How does a binder grip a surface that offers so few large handles? This site, on an LprI family lysozyme inhibitor protein from Xanthomonadaceae, is mostly helical. It runs from acidic side chains through a flat stretch rich in alanine to a patch of leucines and basic residues, so a partner has to match both charge and shallow shape. Every structure and outcome here is a prediction, with no measured affinity behind it.

Target sequence: MEANNRDAAVLRPDYQACIAASGGVTPVMQDCIEAEAEFQAGRLASVYAKLLALLSAGNRAALESEQSAWMREKDAACAWNADEEGQGQRLEGNECALQMTASRADTLEKRLQSP

The starting design, a 94-residue minibinder: HHHHHHLSEEEEENAEELIEAFEAQLESILRRFERSGASDDEMLFEISEPIAAIEALMDFVPDSEELQEELRPVLAAAQMLREDVSRRRRRRRQ

Modelled complex:
Amino acid sequence: MEANNRDAAVLRPDYQACIAASGGVTPVMQDCIEAEAEFQAGRLASVYAKLLALLSAGNRAALESEQSAWMREKDAACAWNADEEGQGQRLEGNECALQMTASRADTLEKRLQSP
Amino acid sequence: HHHHHHLSEEEEENAEELIEAFEAQLESILRRFERSGASDDEMLFEISEPIAAIEALMDFVPDSEELQEELRPVLAAAQMLREDVSRRRRRRRQ
Repeated sequence: MEANNRDAAVLRPDYQACIAASGGVTPVMQDCIEAEAEFQAGRLASVYAKLLALLSAGNRAALESEQSAWMREKDAACAWNADEEGQGQRLEGNECALQMTASRADTLEKRLQSP
Repeated sequence: HHHHHHLSEEEEENAEELIEAFEAQLESILRRFERSGASDDEMLFEISEPIAAIEALMDFVPDSEELQEELRPVLAAAQMLREDVSRRRRRRRQ
């Protein structure tokens, strides 16, 4: 096993502290997730914009296609059914989206740094 | 020296296309803001993305006065929309 396996997304320590302080209370956990999701979405948007600015036309088009496919995968993997499911499933879906977003930002940041 | 003092012609074209995309994205959010029943929380989340992207691009091309001049009003418009949505959300939560 390689020592640099980074399966877990890079989330801020503030997020883990927020969850720990929540006491397992769902509305408080949702606030923690929302704050971190906003940060990670901004981080992803930032690196994506930099890549689009730097890439050749062909590589830019490929990245745009990759990002569209990634968004569809995230929405499908993290979906919950509001008609049949409760706040626990909503919480799980939001955590799923957060993790996928942070992981995507990690991936694109490595691409920006790698020749 | 920074990594990029000047953009290539292709990179300048890429930046111009990004500006157009930011404008379209903000226009879409503005239209939803103007409709009754639009979710203020979702719009605030959505608008955070182009704001972060515009700021990142401006930091990425500090020496391009032309791009700074084009990006600055788009950023200002995005920040104003975020403030408008924030004010409506605060009123609705009271």

Each step makes one or two swaps in the best binder so far, called the reference, and is compared with it.

## Step 1: Ala52Gly

Q: What does Ala52Gly do in the binder's second helix?

A: It is predicted to destabilize the complex greatly. Ala52 rests against target Gly42, and its backbone hydrogen-bonds to target Ser46. The variant has no reliable docked model, so the cause is unclear.

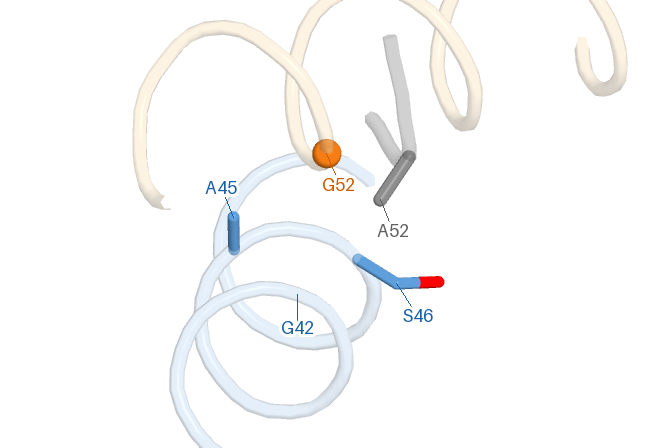
Ala52Gly near target Gly42, Ala45 and Ser46, with the old side chain gray, the new one orange and target residues blue. Only one of the repeated predictions is pictured each time, with dashes for its possible hydrogen bonds; only those that persist from model to model count as bonds in the text.

## Step 2: Ser48Gln

Q: How does Ser48Gln fare, one turn earlier?

A: A large destabilization is predicted. Serine sits against target Glu38, whereas glutamine only grazes it. The longer side chain may not fit the same space.

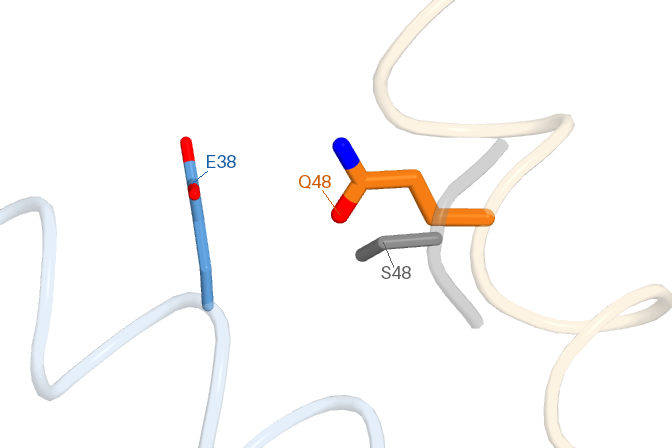
Ser48Gln beside target Glu38.

## Step 3: Glu49Ala and Phe60Tyr

Q: What about Glu49Ala with Phe60Tyr, both in the second helix?

A: The pair is predicted to destabilize the complex sharply. Glu49 lies against target Ala41, which alanine hardly reaches, while Tyr60 keeps phenylalanine's contacts with target Lys50 and Leu54. Binder Glu10 also loses its hydrogen bond to the target, and binder Phe45 its contact with target Glu38. This step cannot separate the two swaps.

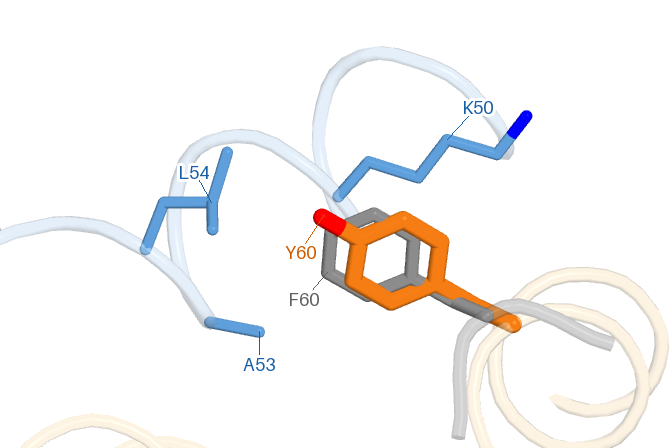
Phe60Tyr among target Lys50, Ala53 and Leu54.

## Step 4: Glu17Arg and Ala53Glu

Q: What follows from Glu17Arg in the first helix plus Ala53Glu in the second?

A: The complex is predicted to be far less stable, and its arrangement becomes uncertain. Glu17 forms a salt bridge with target Arg60, which another arginine would tend to repel. Binder Ala53 meets target Ala45, a nonpolar spot probably ill suited to a carboxylate. Either swap could be responsible.

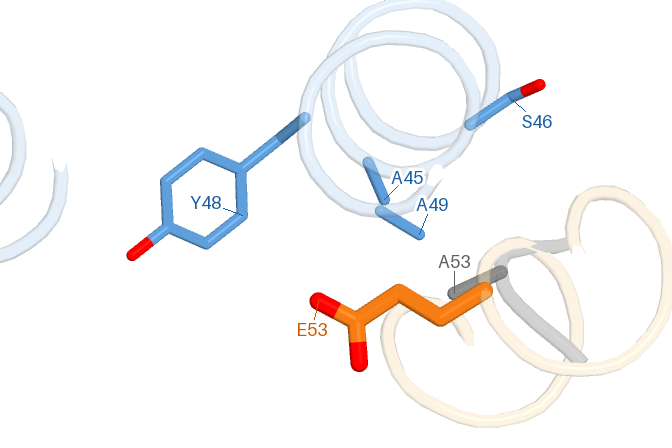
Ala53Glu near target Ala45, Ser46, Tyr48 and Ala49.

## Step 5: Ala56His

Q: What is the effect of Ala56His in the second helix?

A: It is predicted to destabilize the complex severely. Ala56 sits against target Ser46, and with histidine no dependable placement emerges. The ring is plausibly too bulky for this gap.

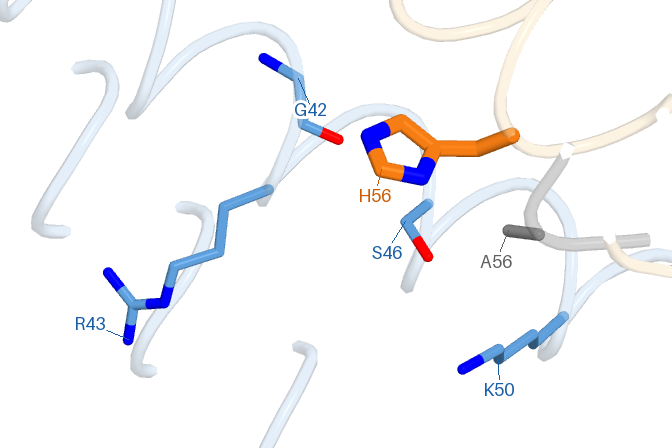
Ala56His near target Gly42, Arg43, Ser46 and Lys50.

## Step 6: Glu10Arg and Glu17Gln

Q: How do Glu10Arg and Glu17Gln act in the first helix?

A: Together they bring a large predicted destabilization, with no trustworthy docking. Glu10 touches target Ser56 and hydrogen-bonds to the backbone of target Ala57. Arginine reverses its charge, while neutral Gln17 cannot form the salt bridge to target Arg60. Their separate costs are unknown.

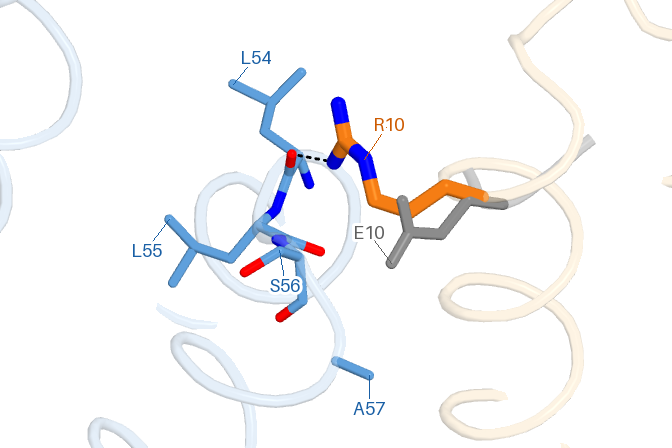
Glu10Arg beside target Leu54, Leu55, Ser56 and Ala57.

## Step 7: Glu49Asp and Ala52Leu

Q: What happens with Glu49Asp and Ala52Leu?

A: They are predicted to destabilize the complex heavily, leaving the binder's position unresolved. Aspartate shortens the reach toward target Ala41, and leucine adds bulk where alanine meets target Gly42. Lost contact, crowding or both may be involved.

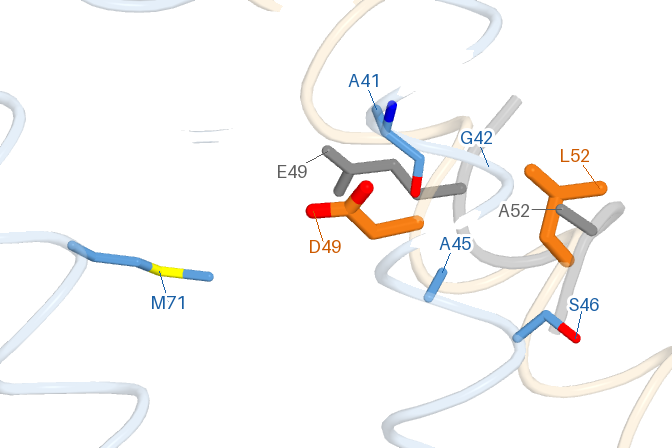
Glu49Asp and Ala52Leu near target Ala41, Gly42, Ala45 and Ser46.

## Step 8: Glu11Asn and Phe60Ala

Q: What comes of Glu11Asn, in the first helix, with Phe60Ala?

A: Predicted stability falls steeply, and no convincing docked model remains. Both original residues touch target Leu54, and Phe60 also covers target Lys50. Shrinking both probably uncovers this patch, though neither swap is isolated.

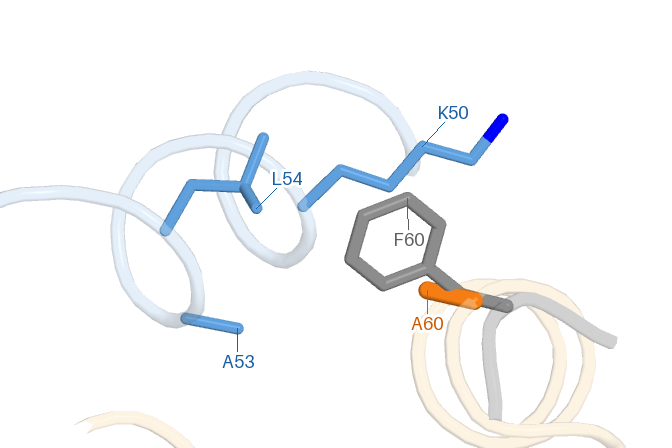
Phe60Ala, laid onto the reference's pose, near target Lys50, Ala53 and Leu54.

## Step 9: Glu49Asp

Q: What does Glu49Asp do alone?

A: It is predicted to destabilize the complex strongly. The shorter acid touches target Ala45 instead of Ala41. Binder Ser48 leaves target Glu38, and binder Ala56 takes over from Phe60 at target Lys50. Removing one methylene seems to shift how the helix sits.

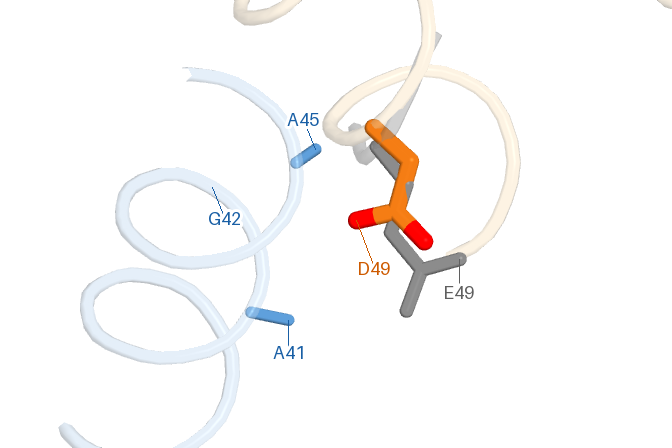
Glu49Asp near target Ala41, Gly42 and Ala45.

## Step 10: Phe60Tyr

Q: And Phe60Tyr alone?

A: A major destabilization is predicted, without a reliable pose. The added hydroxyl may be awkward to accommodate beside target Lys50 and Leu54. Tyrosine keeps those contacts in step 3, however, so that explanation is tentative.

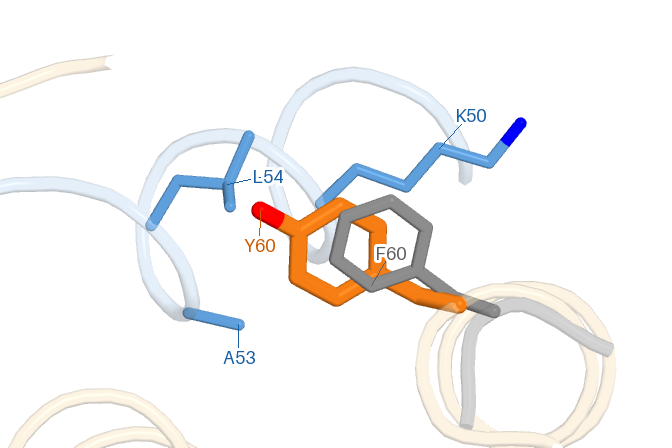
Phe60Tyr, laid onto the reference's pose, near target Lys50, Ala53 and Leu54.

## Step 11: Glu49Gln

Q: How does Glu49Gln compare?

A: It is predicted to stabilize the complex and becomes the reference. Both side chains lie against target Ala41, so that contact does not explain the gain. Glutamine keeps the length that aspartate and alanine lack, and shedding the charge may suit a nonpolar spot near the target's acids.

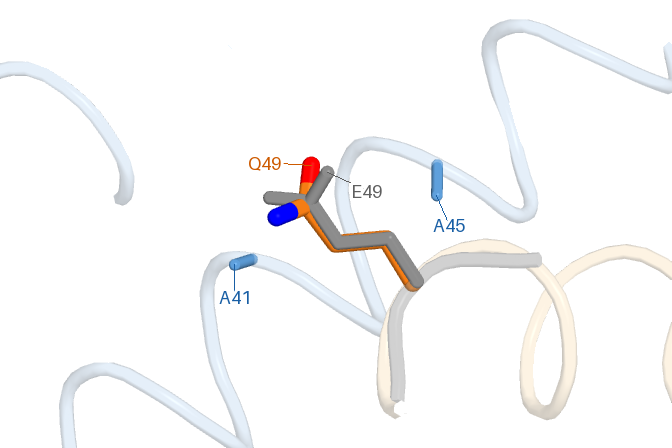
Glu49Gln beside target Ala41 and Ala45.

## Step 12: Asn14Phe and Glu17Ser

Q: What results from Asn14Phe and Glu17Ser in the first helix?

A: The pair is predicted to destabilize the complex greatly, and the docking is uncertain. Asn14 hydrogen-bonds to target Arg60 and to the backbone of target Leu52, Ala53 and Leu55. A phenyl ring cannot make those bonds, nor can serine replace Glu17's salt bridge. Either loss could matter.

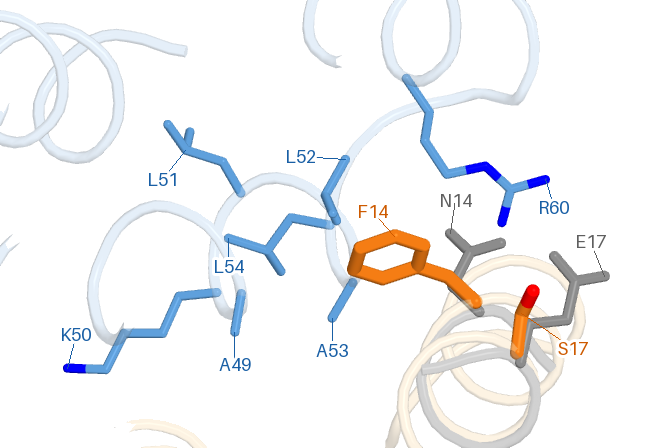
Asn14Phe and Glu17Ser, laid onto the reference's pose, near target Leu52, Ala53, Leu54 and Arg60.

## Step 13: Phe45Ile

Q: What does Phe45Ile bring to the second helix?

A: Stabilization is predicted, and the swap joins Gln49 in the reference. Isoleucine keeps the contacts with target Ala37 and Glu38 but gives up Ala41. Binder Asp41 now touches target Glu34, binder Ser48 hydrogen-bonds to the backbone of target Glu38, and third-helix Arg93 forms a salt bridge with target Asp31. The smaller side chain may let this end settle closer.

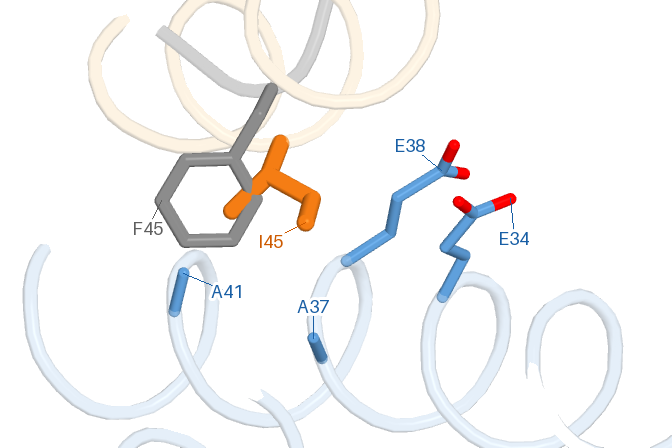
Phe45Ile near target Glu34, Ala37, Glu38 and Ala41.

## Step 14: Ala52Gly and Ala56Gly

Q: What happens when Ala52Gly is paired with Ala56Gly?

A: The pair is predicted to stabilize the complex, and both swaps enter the reference. The alanines' contacts with target Gly42 and Ser46 fade to light touches. Binder Leu44 gains target Glu38 and binder Phe60 gains target Ala53, although Ser48 loses its hydrogen bond and Gln49 a contact with target Ala45.

Removing both methyl groups may let the helix reseat. Ala52Gly alone has the opposite outcome in step 1, but positions 45 and 49 have also changed since, so neither glycine can take sole credit.

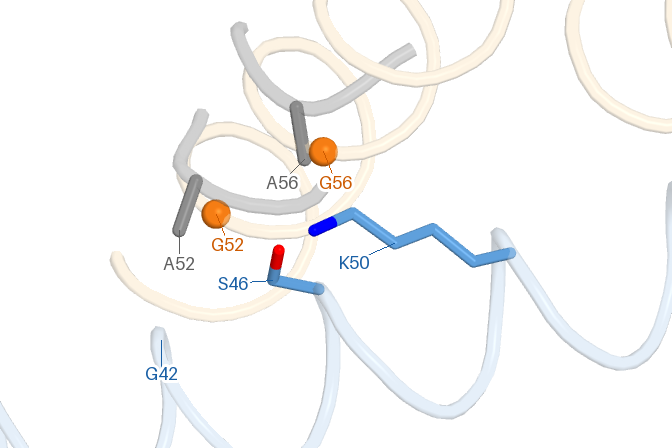
Ala52Gly and Ala56Gly near target Gly42, Ser46 and Lys50.

## Step 15: Glu10Ala

Q: What is the result of Glu10Ala?

A: Predicted stability is essentially unchanged, and the reference keeps Glu10. Alanine loses the contact with target Ser56 and the hydrogen bond to target Ala57, which therefore seem dispensable. Elsewhere, binder Asp41 comes near the like-charged target Asp31.

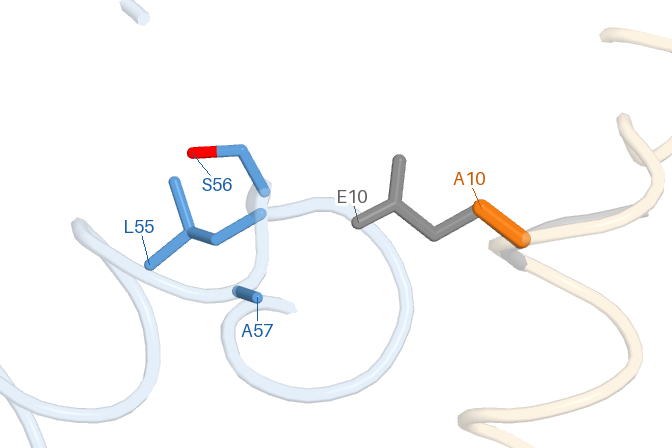
Glu10Ala beside target Leu55, Ser56 and Ala57.

## Step 16: Leu18Tyr

Q: How does Leu18Tyr fare in the first helix?

A: It is predicted to destabilize the complex. Leucine touches target Leu52 and Ala53, but tyrosine keeps only Leu52. Binder Glu10 and Asn14 lose hydrogen bonds to the target backbone, and binder Phe60 loses target Ala53. The larger ring may nudge its neighbors out of place.

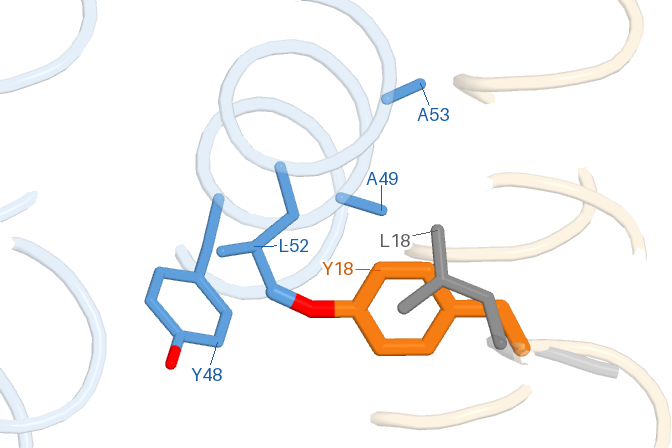
Leu18Tyr near target Tyr48, Ala49, Leu52 and Ala53.

## What this target wants

The best design overall comes from step 14 and carries Phe45Ile, Glu49Gln, Ala52Gly and Ala56Gly. Its modelled interface is confident, and the complex is predicted to be far more stable than at the start.

Final sequence: HHHHHHLSEEEEENAEELIEAFEAQLESILRRFERSGASDDEMLIEISQPIGAIEGLMDFVPDSEELQEELRPVLAAAQMLREDVSRRRRRRRQ

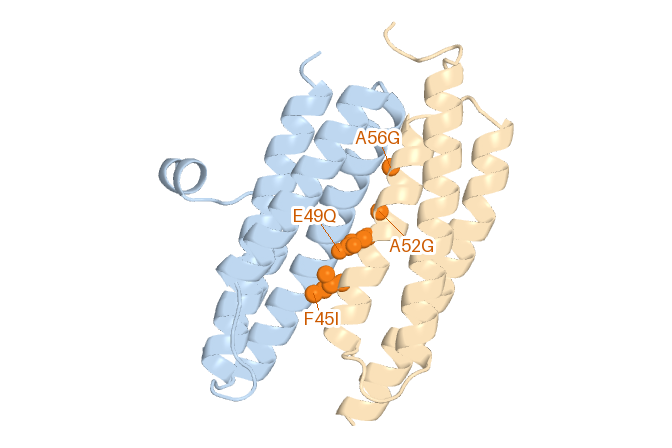
The final complex, with the target pale blue, the binder pale orange and side chains that differ from the start as orange spheres.

Along the target's flat middle, the predictions favor small binder residues: serine at 48, alanine at 53, and glycines at 52 and 56 as a pair. They prefer neutral, full-length glutamine at 49 and compact isoleucine at 45.

At the leucine patch, they favor keeping binder Leu18 and Phe60, with Glu11 alongside. Binder Asn14 supplies a hydrogen-bond network and Glu17 pairs with target Arg60, though neither is tested alone. Glu10's contacts appear optional. At the acidic end, binder Arg89 and Arg93 form modelled salt bridges with target Glu34 and Asp31, respectively.

The predictions argue against added bulk at binder positions 48 and 56 and possibly 52, a shorter side chain at 49, tyrosine at 18 or 60, and combinations that strip away the polar contacts around target Arg60.